# Reading a Nanobody Interface on an AlpA Family Transcriptional Regulator

The target is an AlpA family transcriptional regulator from Alphaproteobacteria, possibly one domain of it. Residues are numbered sequentially along each chain as shown.

Target sequence: MAHPDDLLTSTETAALLGIKRGTLELWRQKGQGPKFAKLGTASQAHIRYRRSDVAAFIEQRLYASTSHYTAALATLRPDVKRAGGASE

Starting nanobody: EVQLVESGGGLVQPGGSLRLSCAASGVTSSTYAMGWFRQAPGKGREFVATHLNILGLSRTNYADSVKGRFTISRDNAGNSVYLQMNSLRAEDTAVYYCLFVVPRPGDDFRFSAYWGQGTQVTVSS

Folding the sequences together gives this model.
């Protein structure tokens, strides 16, 4: 059963996002992607992602791509009044 | 290839109920969003309801005009979405379209959206 407080590894998170683990690591280095936590000692921290934070990242990207769900048509079939609309 | 098939539309008297169904085939990844939109004659397509299911965490949203009367749900497999419409009014008359949003393959983290063909709901008499 999925729980919002589940802690996910980088490998699990990348799989859920459908990206390579290396891409997720690059996002971390650039300050991009889902929020993450460092657990363990300062010299060898383990990266963990809270399920709810990964979900929030996905939701924000859905919103940004479509502007709003009432505007989903504008993303896929741009509104003529908006001169071409946003694409994902 | 993703295909969406809507059903359950029809003619109903004011105060009546209908249940719309939308079944998806060809979906190979988790669906992030499922929803219903409608379009009345001479108007643009408007939002009705959405069910977000992101990483097993879900929530629903409704247009103000349908809150308390319409309920969106999905089956346990997540390949079908439903809209239970109660206390129907003449202004609910429209073609209803379902929407599925899924992740697009690739390392750039993008989405694909799919629309059904529409099912007519007519509230009259």
């Amino acid at each position: 059963m999925a729980h919002p407080d589940d802690l996910l590894t980088s490998t699990e998170t990348a799989a859920l996002l459908g990206i390579k683990r290396g891409t997720l690591e690059l996002w971390r280095q650039k300050g991009q992607g889902p929020k993450f936590a460092k657990l363990g000692t300062a010299s060898q921290a383990h990266i963990r992602y809270r399920r709810s934070d990964v979900a929030a990242f996905i939701e924000q990207r859905l919103y940004a791509s479509t502007s709003h769900y009432t505007a989903a048509l504008a993303t896929l079939r741009p509104d003529v009044k908006r001169a071409g609309g946003a694409s994902e | 290839e993703v295909q969406l098939v809507e059903s359950g539309g029809g003619l109903v008297q004011p105060g009546g109920s209908l249940r719309l169904s939308c079944a998806a085939s060809g979906v190979t990844s988790s669906t992030y969003a499922m929803g219903w939109f409608r379009q009345a004659p001479g108007k643009g397509r408007e939002f009705v309801a959405t069910h977000l299911n992101i990483l097993g965490l879900s929530r629903t949203n409704y247009a103000d005009s349908v809150k308390g009367r319409f309920t969106i749900s999905r089956d346990n497999a997540g390949n079908s979405v439903y809209l239970q419409m109660n206390s129907l009014r003449a202004e609910d008359t429209a073609v209803y379209y379902c929407l599925f949003v899924v992740p697009r393959p690739g390392d750039d983290f993008r989405f694909s959206a799919y629309w059904g063909q529409g099912t007519q709901v007519t509230v009259s008499s």

Every structure here is predicted, and each verdict on binding is computed from the interface in that prediction, not measured.

## Leucine 52 to arginine, leucine 55 to alanine

Q: Both mutations sit in CDR2 of the starting nanobody. One brings in a positive charge, the other trims a side chain. What happens to predicted binding?

A: The predicted effect is positive, and both mutations are carried forward. Leu52 rests against the target's Glu59; Arg52 forms a salt bridge with it, and its side chain also hydrogen-bonds to the backbone of the target's Ala74. Ala55 gives up Leu55's contacts with the target's Leu16 and Ile58 but keeps its own backbone hydrogen bond to Arg51. The binder also shifts its pose. Arginine's charge plausibly suits Glu59, though the pair was not separated.

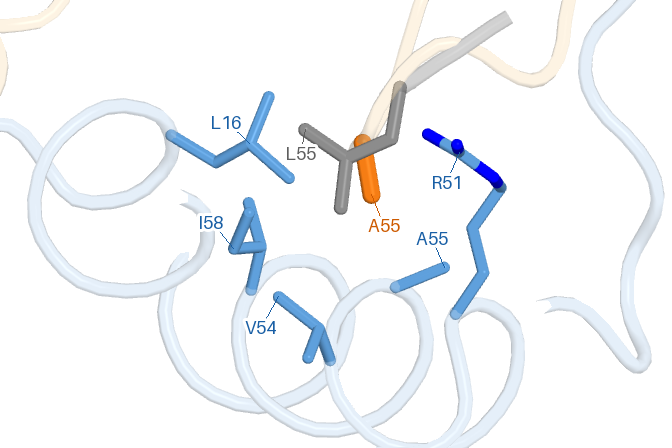
Leucine 55 to alanine, with the old side chain in gray, the new one in orange and the target's Leu16, Arg51, Val54, Ala55 and Ile58 in blue. Dashes in these pictures mark polar contacts in a single prediction; a bond that most other predictions lack is treated as absent in the text.

## Leucine 99 to methionine

Q: In CDR3, one flexible nonpolar side chain replaces another. Does the best design so far notice?

A: This mutation is predicted to be neutral, so the best design stays as it is. Leu99 lies against the target's Tyr69 and Leu73, while Met99 holds no lasting contact there. The contacts alone would suggest a loss; the similar nonpolar character of the two residues may be why none is predicted.

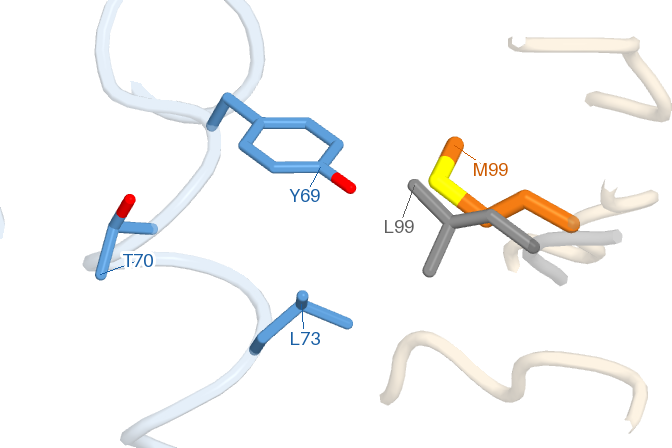
Leucine 99 to methionine, near the target's Tyr69, Thr70 and Leu73.

## Alanine 33 to asparagine

Q: Residue 33, in CDR1, is small and nonpolar. What if it becomes larger and polar?

A: The candidate is predicted to bind worse and is not kept. Ala33 touches the target's Leu73; Asn33 only grazes Leu76. The pose moves, and the binder's Phe37 and Arg45 both lose the target's Tyr69. A polar amide is probably a poor match for this nonpolar surface.

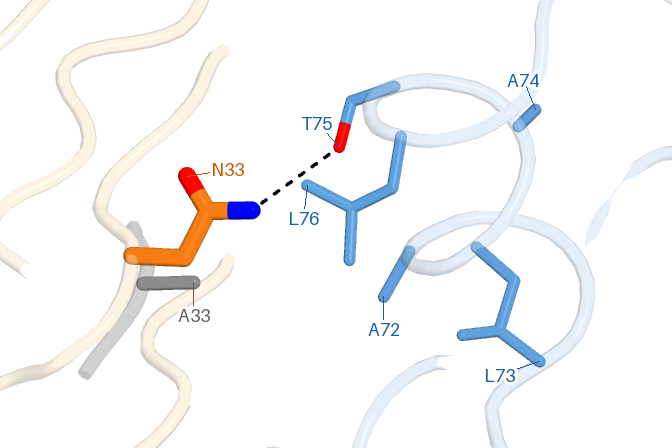
Alanine 33 to asparagine, near the target's Ala72, Leu73, Ala74, Thr75 and Leu76.

## Isoleucine 54 to valine, phenylalanine 111 to arginine

Q: A slight trim in CDR2 is combined with a charge in place of an aromatic ring in CDR3. How does the pair fare?

A: It is expected to hurt binding badly, and the best design so far is unchanged. Ile54 sits against the target's Ala55, Ile58 and Glu59, and Phe111 against Arg61, Leu62 and Ser65. Neither new side chain is placed reliably, so its contacts cannot be read. Arg111's charge beside the target's Arg61 is one possible cause, but the two mutations were not tested apart.

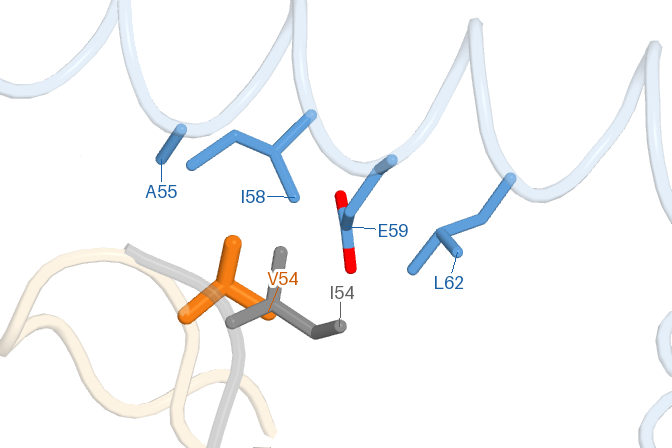
Isoleucine 54 to valine, near the target's Ala55, Ile58, Glu59 and Leu62.

## Tyrosine 32 to methionine

Q: Can a flexible, nonpolar methionine stand in for this CDR1 tyrosine?

A: The predicted effect is negative, so tyrosine remains. Tyr32 lies against the target's Ile58, and its side chain hydrogen-bonds to the backbone of Leu16. Met32 keeps no lasting contact, and the shifted pose also costs the binder's Phe37 and Arg45 their contacts with Tyr69. Methionine cannot replace the hydrogen bond of tyrosine's hydroxyl, which likely contributes to the loss.

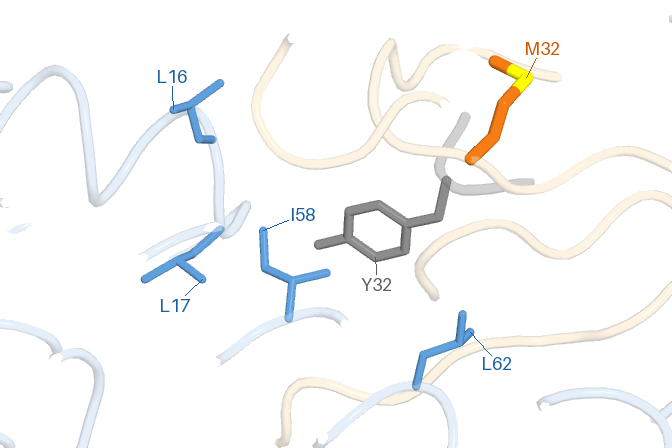
Tyrosine 32 to methionine, near the target's Leu16, Leu17, Ile58 and Leu62.

## Arginine 52 to lysine, leucine 57 to arginine

Q: Within CDR2, one positive residue replaces another, and a nonpolar residue gains a positive charge. Is the total effect small?

A: No: the candidate is predicted to bind much worse, and it is dropped. Lys52 preserves the salt bridge with the target's Glu59 but loses the hydrogen bond and the contact at Ala74. Arg57 stays near Arg51 and Ser52 while giving up Ala2, His3 and Pro4. Placing a positive charge beside the target's Arg51 may be costly, though the blame cannot be divided between the mutations.

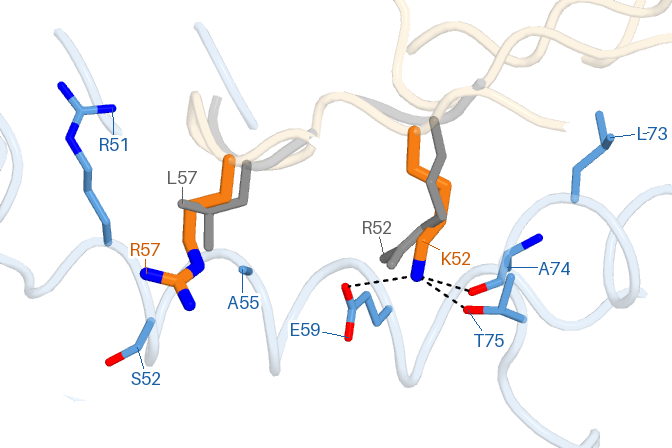
Arginine 52 to lysine and leucine 57 to arginine, near the target's Arg51, Ser52, Ala55, Glu59, Leu73, Ala74 and Thr75.

## Alanine 55 to isoleucine, phenylalanine 109 to tyrosine

Q: CDR2 regains a bulky side chain, and a CDR3 ring gains a hydroxyl. Do the additions pay?

A: Together they are predicted to be strongly deleterious, and neither is carried forward. Ile55 keeps the backbone hydrogen bond to the target's Arg51 and even adds contact with Leu16. Tyr109 loses the target's Trp27 and Phe57, though its backbone gains a hydrogen bond to Arg61. The pose shifts too. Tyrosine's added polarity may fit this largely nonpolar contact less well, but the pair leaves each share unknown.

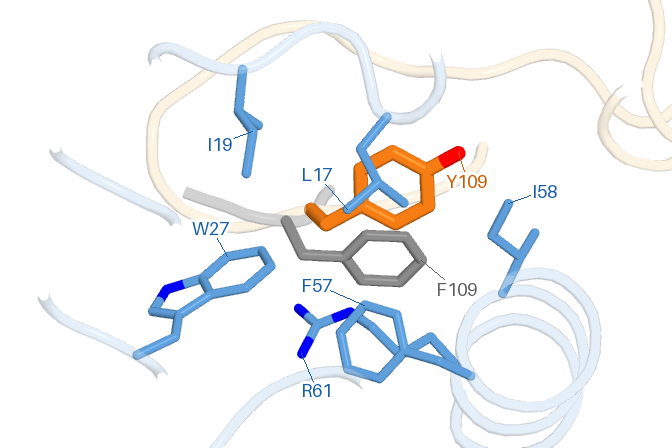
Phenylalanine 109 to tyrosine, near the target's Leu17, Ile19, Trp27, Phe57, Ile58 and Arg61.

## Proline 105 to isoleucine, glycine 106 to proline

Q: In CDR3, the proline effectively moves one place along the loop. Will the loop still serve?

A: Binding is predicted to be much worse, and the original loop stays. Pro105 has only a marginal contact with the target's Gly18, and Ile105 has none that lasts. Gly106 forms a backbone-to-backbone hydrogen bond with Gly18; Pro106 loses it, and the whole pose moves. Proline's restricted backbone offers a likely reason, although the neighboring mutation may contribute.

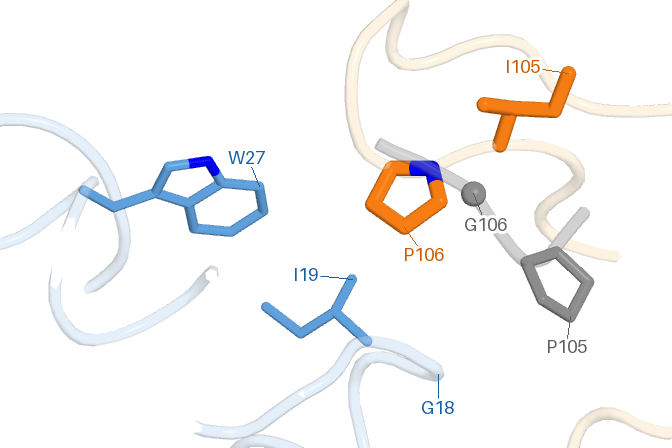
Proline 105 to isoleucine and glycine 106 to proline, with the old binder laid onto the new pose near the target's Gly18, Ile19 and Trp27.

## Alanine 55 to aspartate

Q: This CDR2 position returns, now alone and with a negative charge. What should we expect?

A: Expect a large loss: the predicted effect is strongly negative, and alanine stays. Ala55 touches the target's Val54 and Ala55 and makes a backbone hydrogen bond to Arg51. Asp55 is not positioned reliably, so its new contacts are unknown. A charged group probably sits poorly against those nonpolar neighbors, even with an arginine nearby.

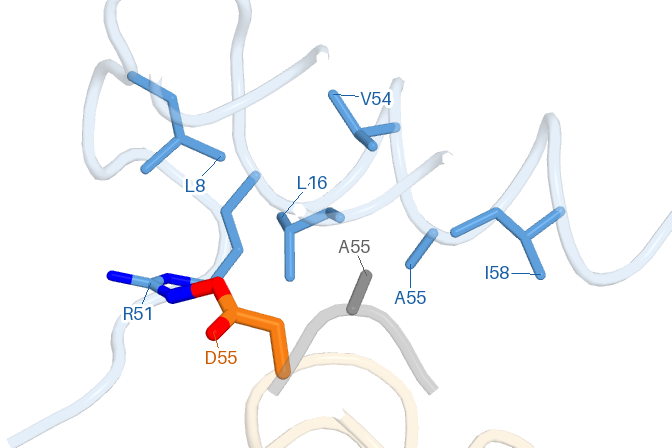
Alanine 55 to aspartate, near the target's Leu8, Leu16, Arg51, Val54, Ala55 and Ile58.

## Valine 101 to leucine

Q: A CDR3 side chain grows slightly and remains nonpolar. Is there room for it?

A: The mutation is predicted to be beneficial, and Leu101 is carried forward. Val101 touches the target's Thr70; Leu101 keeps that contact and adds Leu73. Some contacts elsewhere disappear, including Tyr32's hydrogen bond to the backbone of Leu16. Leucine's extra nonpolar reach is a plausible source of the gain.

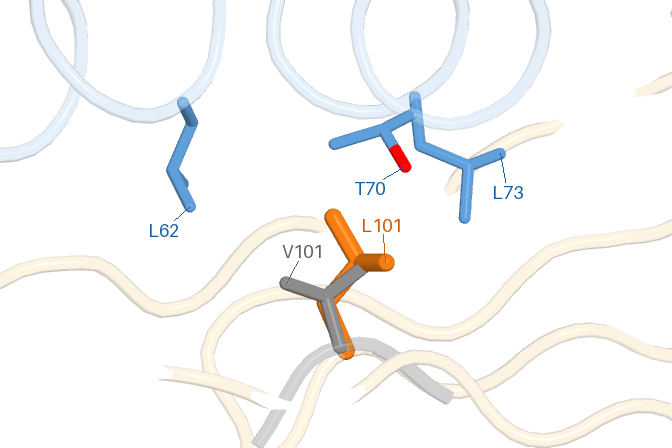
Valine 101 to leucine, near the target's Leu62, Thr70 and Leu73.

## Serine 58 to arginine, proline 103 to leucine

Q: Neither the CDR2 serine nor the CDR3 proline has a lasting contact with the target. Can larger side chains put these positions to use?

A: The pair is predicted to bind worse and is set aside. Arg58 still finds no lasting partner, while Leu103 reaches the target's Leu17. But the pose shifts, and the binder's Tyr32, Ala33 and Phe37 lose contacts with Leu62, Leu73 and Tyr69 respectively. Those losses may outweigh the new one; which mutation causes them is unclear.

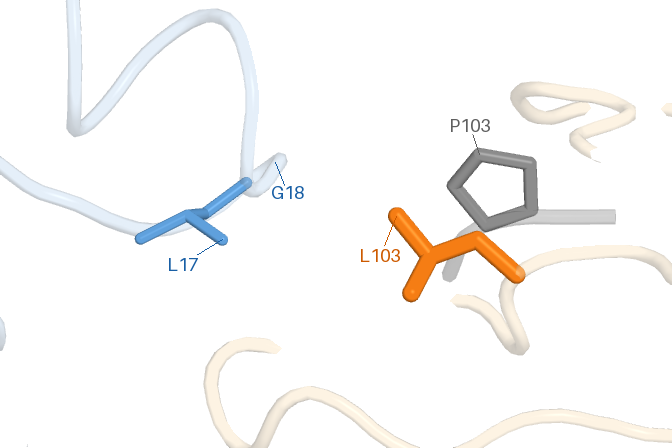
Proline 103 to leucine, near the target's Leu17 and Gly18.

## Serine 30 to methionine

Q: What does a longer, nonpolar side chain do at this CDR1 position?

A: It is expected to hurt, so serine stays. Ser30 has no lasting contact, and Met30 merely brushes the target's Leu16. Elsewhere, Thr50's side chain loses its hydrogen bond to the backbone of Leu73, and Asp107's backbone loses its own to Thr23. The local contacts do not explain how the mutation would cause this.

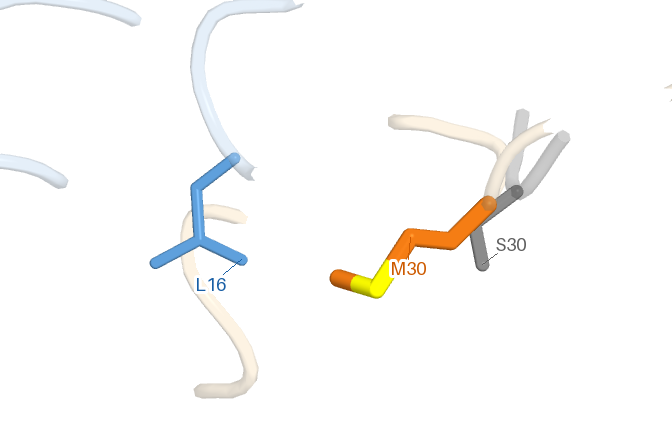
Serine 30 to methionine, near the target's Leu16.

## Alanine 113 to serine

Q: One hydroxyl is added near the end of CDR3. Is so small a mutation felt?

A: Yes, the candidate is predicted to bind worse, and alanine is retained. Ala113 has a faint contact with the target's Thr70, which Ser113 does not maintain. Pro105 also loses Gly18. These small differences do not clearly account for the result.

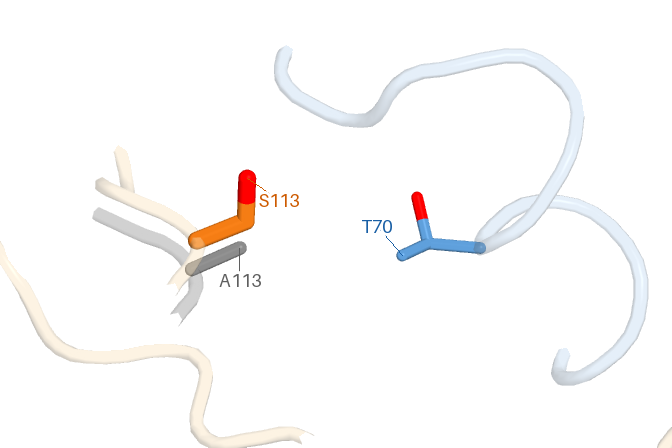
Alanine 113 to serine, near the target's Thr70.

## Valine 102 to glycine

Q: Val102, in CDR3, has no lasting contact with the target. Can its side chain be removed freely?

A: Apparently not: the mutation is predicted to be highly deleterious, and valine stays. Gly102 makes no lasting contact either, yet the pose shifts, and the binder's Tyr32, Ala33 and Phe37 lose target contacts. Glycine's greater flexibility may disturb the loop, an indirect effect.

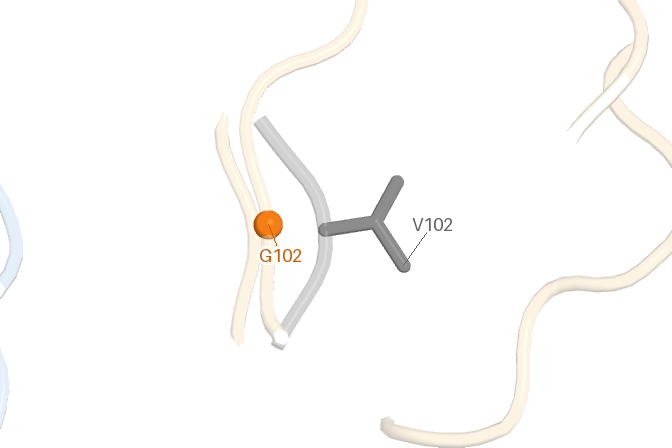
Valine 102 to glycine, with the old binder laid onto the new pose and no target residue close enough to be drawn.

## Proline 103 to leucine, alanine 113 to serine

Q: Two CDR3 mutations seen earlier now appear together. Does the combination change the picture?

A: The predicted effect is again negative, and the best design so far stands. Leu103 touches the target's Leu17, and Asp107's side chain gains a hydrogen bond to the backbone of Lys20. Against that, Ser113 loses the faint contact with Thr70, and Ala33 loses Leu73. Since serine 113 alone is also predicted to hurt, leucine 103 need not be responsible.

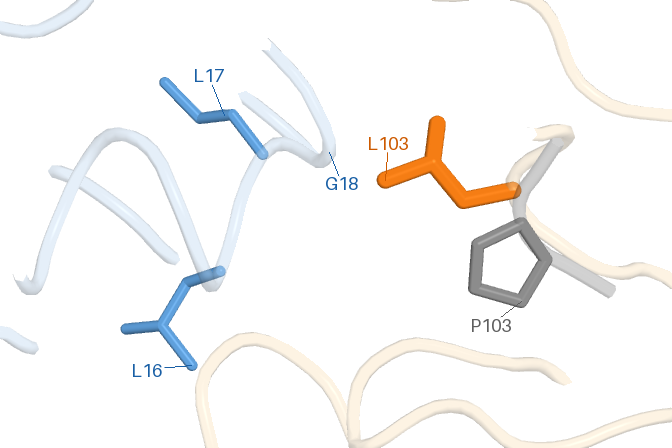
Proline 103 to leucine, near the target's Leu16, Leu17 and Gly18.

## Leucine 57 to phenylalanine, phenylalanine 111 to arginine

Q: CDR2 gains an aromatic ring while CDR3 loses one to a charge. Where does that leave the interface?

A: It is predicted to bind much worse, and neither mutation is kept. Leu57 touches the target's Ala2, His3, Pro4 and Arg51; Phe111 touches Leu62 and Thr70. Neither replacement is placed reliably. Arginine's charge may suit the nonpolar contact with Leu62 poorly, but Phe57 could also be at fault.

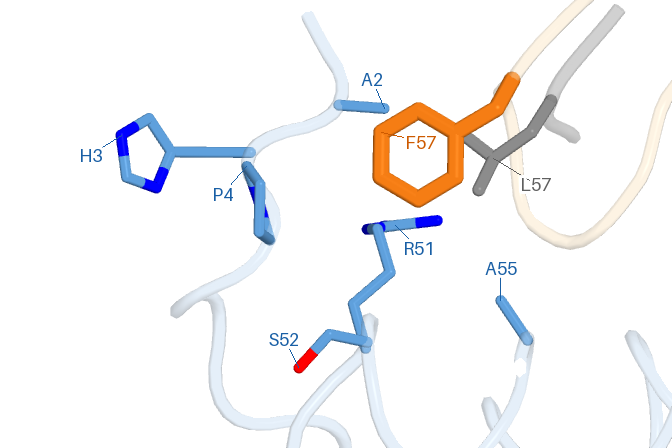
Leucine 57 to phenylalanine, near the target's Ala2, His3, Pro4, Arg51, Ser52 and Ala55.

## The overall best design

The overall best is the candidate with arginine 52, alanine 55 and leucine 101. It is predicted to bind much better than the starting nanobody, with moderate confidence in its modelled interface.

Final sequence: EVQLVESGGGLVQPGGSLRLSCAASGVTSSTYAMGWFRQAPGKGREFVATHRNIAGLSRTNYADSVKGRFTISRDNAGNSVYLQMNSLRAEDTAVYYCLFLVPRPGDDFRFSAYWGQGTQVTVSS

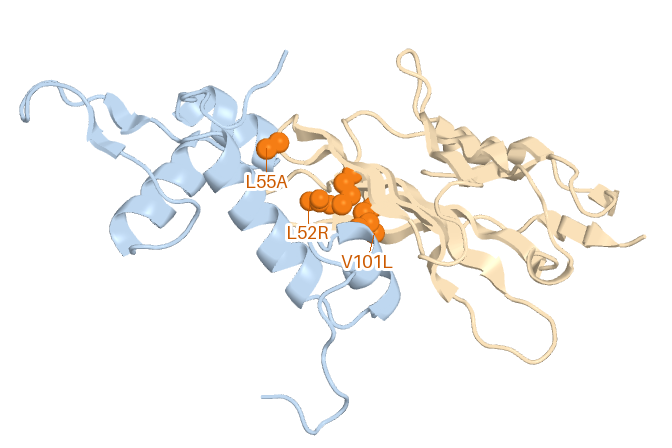
The whole final complex, with the target in pale blue, the binder in pale orange and the side chains that differ from the start as orange spheres.

## What this target wants from a binder

The predictions favor a largely nonpolar interface with a few well-placed polar contacts. At the target's Leu73, a small nonpolar residue at binder position 33 and leucine at 101 look best; position 99 accepts leucine or methionine. Tyrosine is favored over methionine at 32, beside the target's Ile58.

In CDR2, arginine at 52 suits the target's Glu59, and alanine at 55 fits beside Val54 and Ala55. Aspartate at 55 is best avoided. The cases against leucine at 52 and 55, lysine at 52 and isoleucine at 55 are less certain, because each rests on paired mutations. The same doubt covers keeping Ile54, Leu57, Phe109 and Phe111, although both candidates with arginine at 111 fare much worse.

CDR3 also needs its shape. Keeping Val102 is favored despite its lack of direct contact, and the Pro105-Gly106 pair is best left intact, with Gly106 meeting the target's Gly18 through its backbone. Ser30 and Ala113 are better left alone, for reasons the contacts do not reveal. Positions 58 and 103 remain unresolved: reaching the target's Leu17 from 103 brings no predicted gain in either pairing.